# Recognition of a winged helix-turn-helix regulator by a minibinder

The target is a winged helix-turn-helix transcriptional regulator from Kordiimonas.

Target sequence: MEKQGTYQLEDEKAIVPEKLRSQCGIAAALDLIGDRWTLLIIRDLMFHGRNTYQEIQNGPEQISTSTLAAKLKMLEEKGLIGKEMYQENPVRHRYYLTSAGNRLRPVLLAIGKWADTEVEGIGCQPLFPQNDQDA

Starting binder sequence: NGEAQFIQQAYTKKAWPAIEKDDEKEVQKIIADFTKELASKFSPEVTAEVVAQFLEMVQPAKASVAKARKRAKKKNN

Structure prediction before any mutation:
Amino acid sequence: MEKQGTYQLEDEKAIVPEKLRSQCGIAAALDLIGDRWTLLIIRDLMFHGRNTYQEIQNGPEQISTSTLAAKLKMLEEKGLIGKEMYQENPVRHRYYLTSAGNRLRPVLLAIGKWADTEVEGIGCQPLFPQNDQDA
Amino acid sequence: NGEAQFIQQAYTKKAWPAIEKDDEKEVQKIIADFTKELASKFSPEVTAEVVAQFLEMVQPAKASVAKARKRAKKKNN
């Protein structure tokens, strides 16, 4: 069975950095996604279906308003997310991952898998464990 | 093109409660409904890609929930 539409995904990179500290890809990635919040915002869009500002703000890690606004703006400027107005009165936006943003999926899954092996007390990745029993 | 991604996000919201409850029948229904909605609106190629992304989330999440329940049971003993 012949695979159709085999095209080179590496032909164009979505992100052009202003300045690299070195030629190391890990260092470049950390400059973009290495803070405490950016990958959690991507997780919310990718795995949790949280796609409005308020839904992301109300996530379990309690991101501040100023941090969330800054990170959403940065992610949009870097082409990792897009937004669309879905309501006009009042104006409300929802966010989505671009193809470039979606290419972070294996990265988030790998981080979660590593944490599931090495960190005590976590549950489902990318999800909290179900609180179940005594309910 | 954000529409397919917004549909995926909506179904992700529906899926998590079912996965957390280990409700396999509901999870399979959600996957079927999701696939049907995408197929009605997008090409087979786009549908396959977006469904694959969804399943990459669903399968490990189910395994992680089952594993977490085993750990909780083991600690109780």

All structures and effects on binding described here are computational predictions, not measurements.

## Round 1: Gly2Phe + Phe6Glu

Gly2Phe + Phe6Glu, in the binder's first helix, is predicted to destabilize the complex. In the starting design, Gly2 only grazes target Tyr96, while Phe6 rests against target Glu84, Arg94, Tyr95 and Tyr96. The variant cannot be placed reliably on the target. Trading an aromatic ring for a negative charge beside Glu84 is a plausible cause, although either mutation may contribute. The starting design remains the current lead.

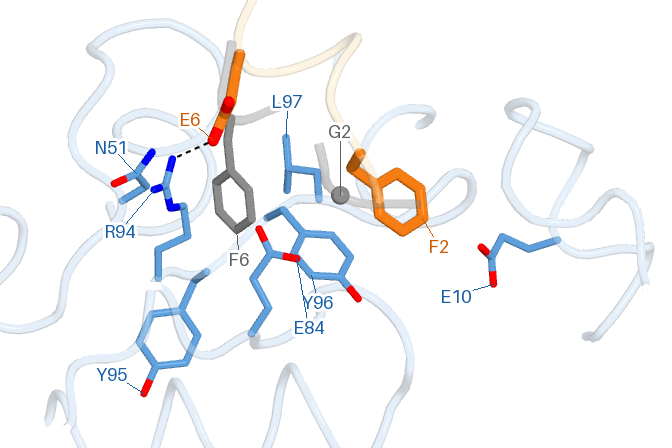
Phe6Glu and Gly2Phe near target Glu84, Arg94, Tyr95 and Tyr96, with old side chains in gray, new ones in orange and target residues in blue. Here and below, any dashes link polar atoms that lie close in one sampled model; some don't hold up in repeat predictions, and the text doesn't count them.

## Round 2: Gly2His + Thr12Ile

Gly2His + Thr12Ile, also in helix 1, is predicted to boost binding, and the variant becomes the current lead. His2 lies against target Tyr96, which glycine hardly reaches. Ile12 meets target His48 as threonine does, but with a wholly nonpolar surface. The binder also shifts, bringing its Gln5 against target Tyr96 and Leu97, with a hydrogen bond to the Leu97 backbone. Fuller packing probably explains the gain, which belongs to the pair.

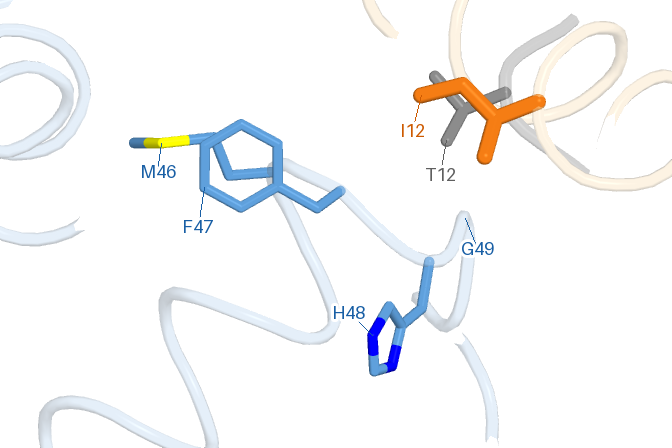
Thr12Ile beside target Met46, Phe47, His48 and Gly49.

## Round 3: Gln5Tyr + Phe6Arg

With Gln5Tyr + Phe6Arg, the binder is predicted to bind far more weakly than the current lead, and no dependable arrangement emerges. Tyrosine is unlikely to reproduce the hydrogen bond from Gln5 to the backbone of target Leu97. Arginine replaces a well-seated ring with a positive charge near target Arg94. Either change could dislodge the start of helix 1.

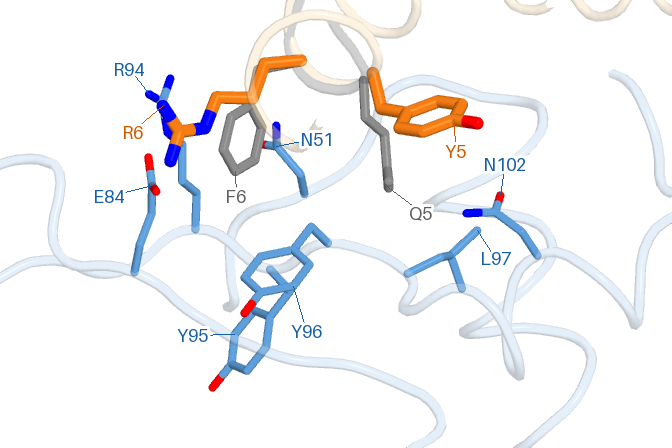
Phe6Arg and Gln5Tyr, overlaid on the earlier design's pose, near target Glu84, Arg94, Tyr96 and Leu97.

## Round 4: Phe6Asn + Ile12Val

Phe6Asn + Ile12Val is predicted to diminish binding sharply. Both side chains shrink, and the binder's position becomes uncertain. Small, polar asparagine probably cannot cover the target surface formed by Glu84, Arg94 and Tyr96, while valine offers target His48 one carbon fewer. The first change is chemically more drastic, but the two effects cannot be separated.

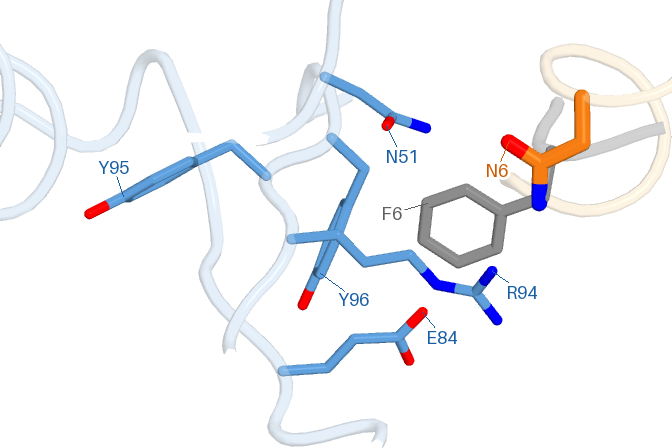
Phe6Asn among target Asn51, Glu84, Arg94, Tyr95 and Tyr96.

## Round 5: Phe6Leu + Ile12Pro

The pair Phe6Leu + Ile12Pro is predicted to destabilize the complex severely. With no trustworthy structure for the variant, the explanation rests on chemistry. Leucine stays hydrophobic but lacks the flat face that Phe6 presents to target Arg94 and Tyr96. Proline has no backbone amide hydrogen and may distort helix 1 where it passes target His48.

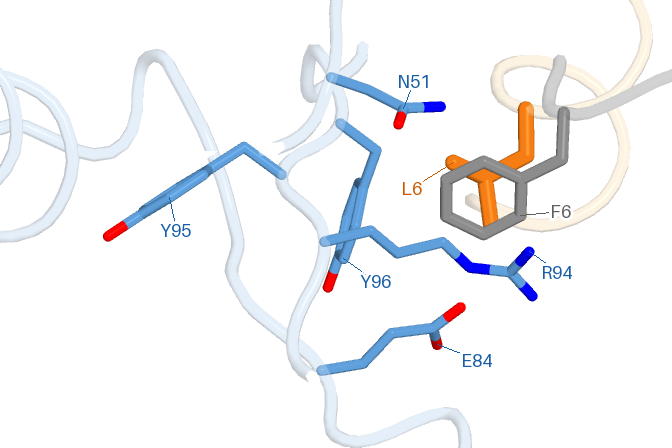
Phe6Leu next to target Glu84, Arg94 and Tyr96.

## Round 6: Lys13Asn + Glu56Gln

Lys13Asn + Glu56Gln, spanning helices 1 and 3, is predicted to diminish binding. Lys13 forms a salt bridge with target Glu55 and a hydrogen bond to the backbone of target Gly49. The shorter, neutral Asn13 still touches Gly49 but makes neither bond. Binder position 56 only brushes target Arg105 before and after, so losing lysine is the likelier cause. The binder shifts and its Phe6 reaches target Asn51, apparently without compensating.

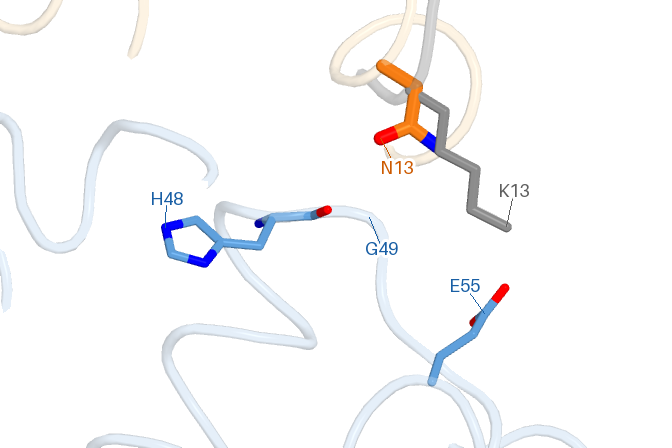
Lys13Asn with target His48, Gly49 and Glu55.

## Round 7: Ile12Met + Glu56Leu

Ile12Met + Glu56Leu is predicted to leave binding essentially unchanged and is not carried forward. As the binder resettles, flexible Met12 lies along target Met46, Phe47 and Gly49 in place of His48. Leu56 gives up a marginal contact with target Arg105. One patch of packing seems to substitute for another, and the charge at binder position 56 appears dispensable here.

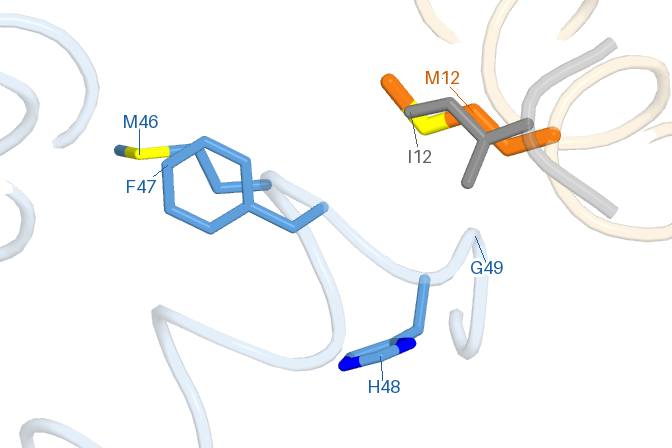
Ile12Met alongside target Met46, Phe47, His48 and Gly49.

## Round 8: His2Phe + Ile12Phe

A binder carrying His2Phe + Ile12Phe is predicted to bind more weakly. The replaced residues touch target Tyr96 and His48, respectively, and where the new rings would sit is unresolved. A rigid ring at position 12 may fit less easily than methionine, or position 2 may suit phenylalanine poorly. Added hydrophobic surface alone does not secure a gain.

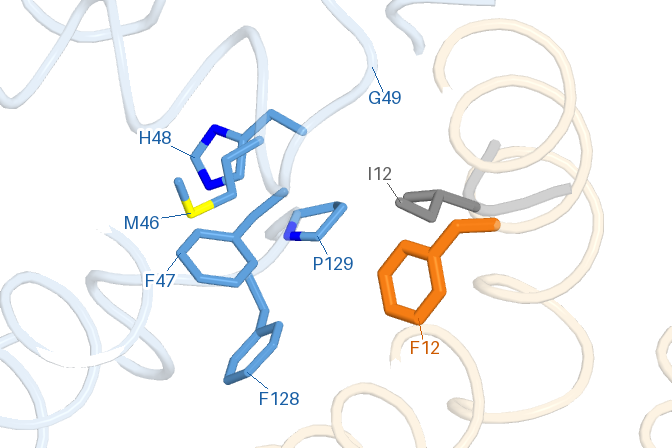
Ile12Phe near target Phe47, His48, Phe128 and Pro129.

## Round 9: His2Pro + Gln5Tyr

His2Pro + Gln5Tyr is predicted to destabilize the complex. Both original residues lean on target Tyr96, and Gln5 also bonds to the backbone of target Leu97. The variant finds no well-defined placement. Gln5Tyr has now appeared in two unfavorable pairs, which suggests that the glutamine amide matters, though it is not tested alone.

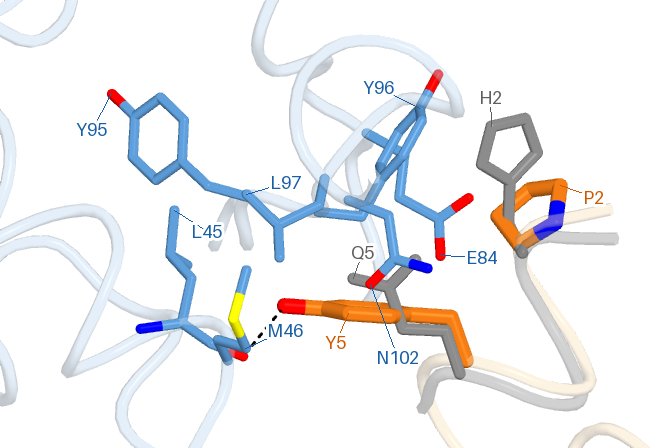
Gln5Tyr and His2Pro around target Tyr95, Tyr96, Leu97 and Asn102.

## Round 10: Lys13Glu + Glu56Tyr

Together, Lys13Glu + Glu56Tyr are predicted to diminish binding greatly, leaving the binder's orientation in doubt. The charge reversal would turn the salt bridge with target Glu55 into a repulsion and remove the hydrogen bond donor for target Gly49. This fits a larger loss than with neutral asparagine, although bulky Tyr56 near target Arg105 may add to it.

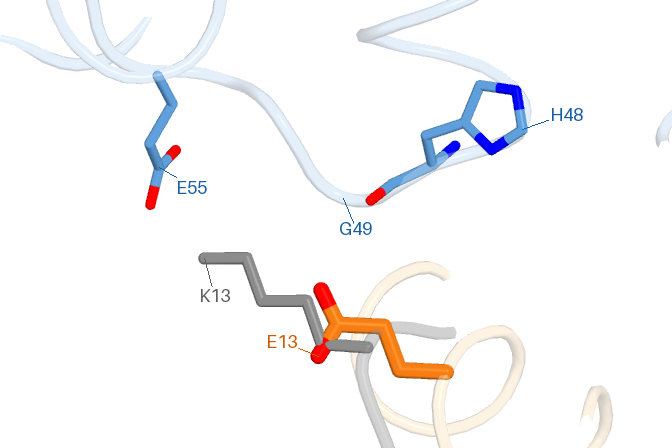
Lys13Glu facing target His48, Gly49 and Glu55.

## Round 11: Ile12Ala + Phe54Asp

The Ile12Ala + Phe54Asp variant is predicted to bind more weakly. Where isoleucine rests on target His48, alanine only skims that residue and its neighbors. The binder moves, gaining contacts with target Pro126 and the Phe128 backbone, but its Lys13 loses the bond to target Gly49 and its Ala61 leaves Phe128. Position 54 in helix 3 has no lasting target contact in either form, so any harm from aspartate may come through the binder's own fold.

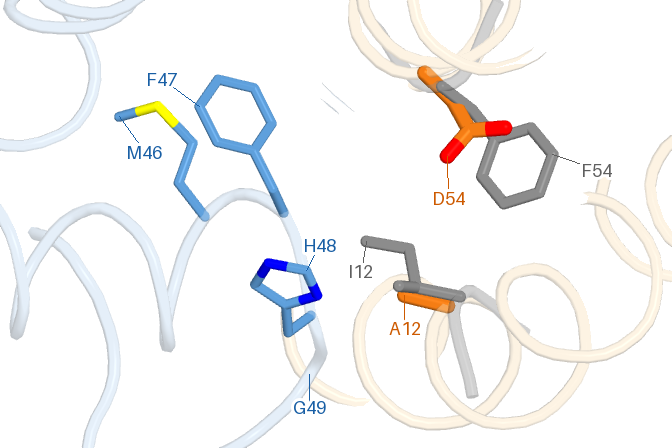
Ile12Ala and Phe54Asp, shown with target Met46, Phe47, His48 and Gly49.

## Round 12: His2Met + Arg71Thr

His2Met + Arg71Thr is predicted to make little difference, so the current lead stays. Met2 preserves the contact with target Tyr96 and also reaches target Glu84, suggesting that histidine is not uniquely suited here. At position 71 in helix 3, neither arginine nor threonine holds the target steadily in this design, leaving little to lose.

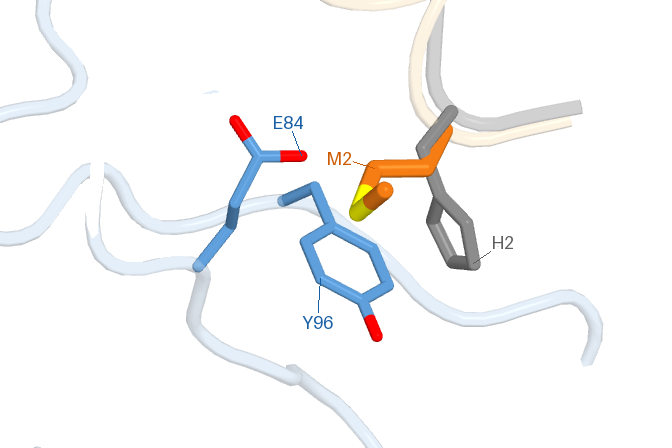
His2Met beside target Glu84 and Tyr96.

## Round 13: Phe6Arg + Ile12Thr

Phe6Arg + Ile12Thr is predicted to destabilize the complex, and its geometry cannot be assigned with confidence. Threonine restores the more polar starting residue beside target His48. Arginine again removes the ring next to target Arg94 and Tyr96. It could in principle pair with target Glu84, but any such attraction seems insufficient to offset the losses.

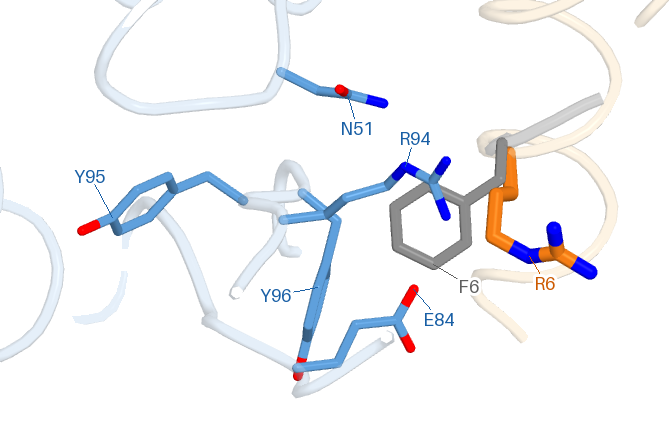
Phe6Arg amid target Glu84, Arg94, Tyr95 and Tyr96.

## Round 14: Ala61Met + Ser64Leu

In helix 3, Ala61Met + Ser64Leu is predicted to leave stability about the same and is not retained. Ala61 and Ser64 both touch target Phe128, and Ser64 also meets target Cys124. Neither larger replacement keeps a persistent contact, and the shifted binder loses the hydrogen bond from its Lys13 to target Gly49. The contacts do not explain why these losses are tolerated.

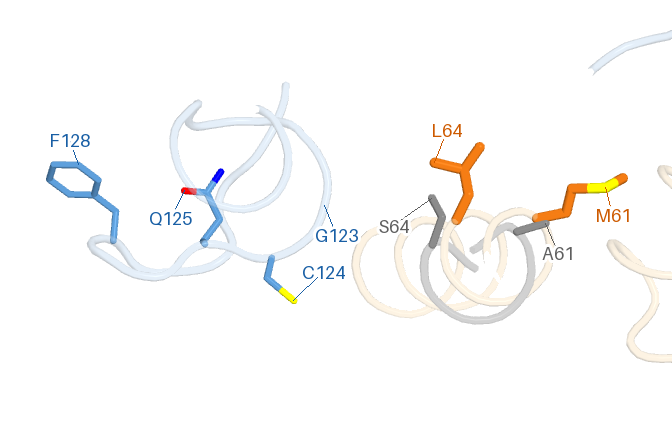
Ser64Leu and Ala61Met near target Gly123, Cys124, Gln125 and Phe128.

## Round 15: Met57Arg + Arg71Lys

Met57Arg + Arg71Lys is predicted to diminish binding. In a shifted complex, Arg57 keeps methionine's contact with target Phe47, reaches target Leu127 and donates a hydrogen bond to the backbone of target Met46. However, it also brings a positive charge close to target Arg105. Repulsion and the cost of stripping water from a charged group may outweigh the new contacts. Binder position 71 remains disengaged.

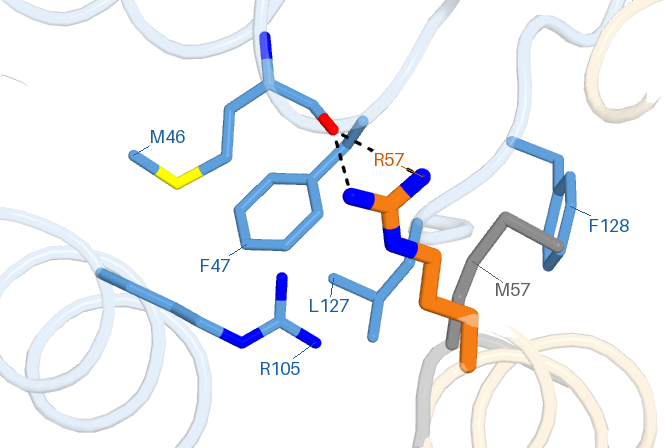
Met57Arg with target Met46, Phe47, Arg105 and Leu127.

## Round 16: Met57Phe + Pro60Leu

Met57Phe + Pro60Leu is predicted to stabilize the complex greatly, and both mutations enter the current lead. Phe57 takes over methionine's contact with target Phe47, offering an uncharged ring. Leu60 settles against target Leu109 and Phe128, whereas proline scarcely reaches the latter. Better hydrophobic packing and a more regular helix 3 are both plausible reasons. As the binder adjusts, its His2 gains a hydrogen bond to target Tyr96 and its Ala61 parts from Phe128.

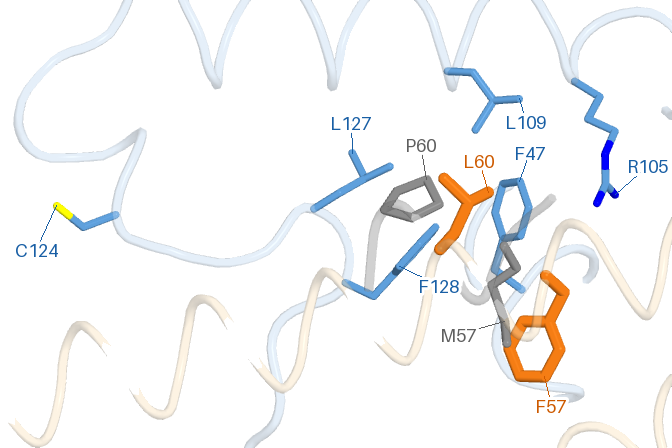
Pro60Leu and Met57Phe among target Phe47, Leu109, Leu127 and Phe128.

## Round 17: Ala63Glu + Lys67Ser

With Ala63Glu + Lys67Ser, the binder is predicted to bind more tightly and becomes the current lead. Position 67 gives up a salt bridge with target Asp116, but serine fits against target Cys124 and bonds to the backbone of target Gln125. Glu63 lightly touches target Gln125 and Pro126, where alanine has no stable partner. Binder Trp16 exchanges target Phe128 for Leu127 and Pro129, and binder Phe57 also gains Leu127. A closer fit to this target loop may repay the lost salt bridge.

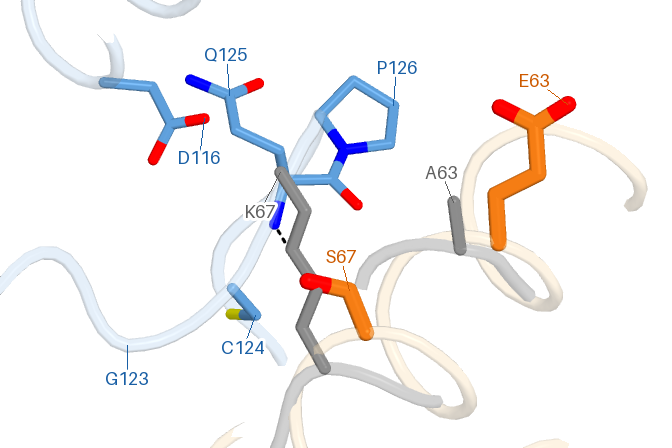
Lys67Ser and Ala63Glu beside target Asp116, Cys124, Gln125 and Pro126.

## Round 18: Ile12Leu + Ala68Gly

Ile12Leu + Ala68Gly is predicted to diminish binding steeply. Leu12 keeps target His48 and adds target Phe47, but Gly68 retains only a trace of alanine's contact with target Cys124. Binder Leu60, Ser64 and Ser67 lose their packing with target Pro126, Pro129 and Cys124, respectively, although binder Arg71 gains a bond to the backbone of target Asp116. The losses cluster on helix 3, pointing tentatively to glycine, which removes a methyl group and tends to loosen helices.

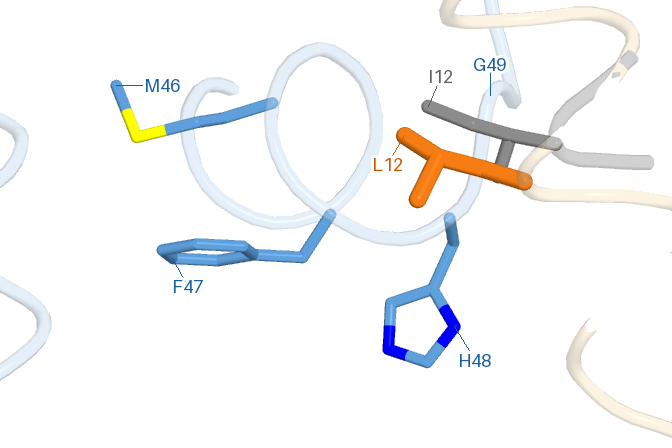
Ile12Leu next to target Met46, Phe47, His48 and Gly49.

## The final design and what the target favors

The best design is the lead from round 17, which is predicted to bind far more tightly than the start. It carries Gly2His + Thr12Ile + Met57Phe + Pro60Leu + Ala63Glu + Lys67Ser.

Final binder sequence: NHEAQFIQQAYIKKAWPAIEKDDEKEVQKIIADFTKELASKFSPEVTAEVVAQFLEFVQLAKESVASARKRAKKKNN

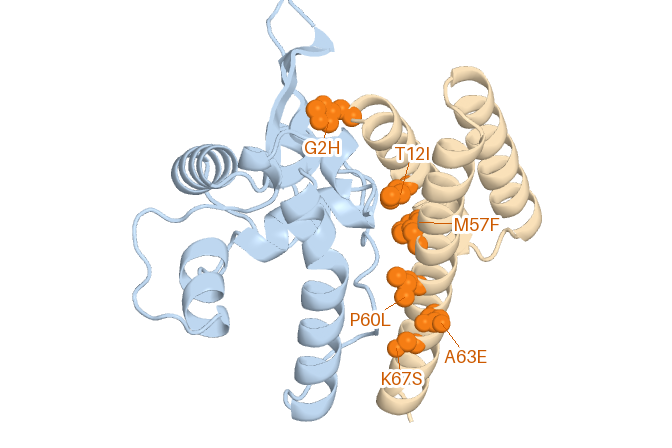
The whole final complex, with the target in pale blue, the binder in pale orange and side chains that differ from the start as orange spheres.

Because the mutations come in pairs, preferences at single positions are inferences. On binder helix 1, the predictions favor an aromatic ring at position 6 against target Glu84, Arg94, Tyr95 and Tyr96, glutamine at 5 for the target's Leu97 backbone, and a positive charge at 13 opposite target Glu55. Histidine or methionine suits position 2 beside target Tyr96, and isoleucine or methionine suits position 12 near target His48. Binder Gln9 and Trp16, never varied, supply further hydrogen bonds, the former to target Leu45 and Asn51 and the latter to target Phe47 and His48.

On helix 3, the predictions favor hydrophobic Phe57 and Leu60 against target Phe47, Leu109 and Leu127. Small side chains at 64, 67 and 68 follow the target loop from Cys124 to Pro129, with the serines bonding to its backbone, although an earlier lead tolerates leucine at 64. Binder Glu56 and Arg71 form salt bridges with target Arg105 and Asp116 in the final complex, yet both appear replaceable in an earlier lead.

The predictions argue against replacing the binder's Phe6, neutralizing or reversing its Lys13, and placing a positive charge at position 57 near target Arg105. They also discourage introducing proline or glycine where a binder helix lies against the target.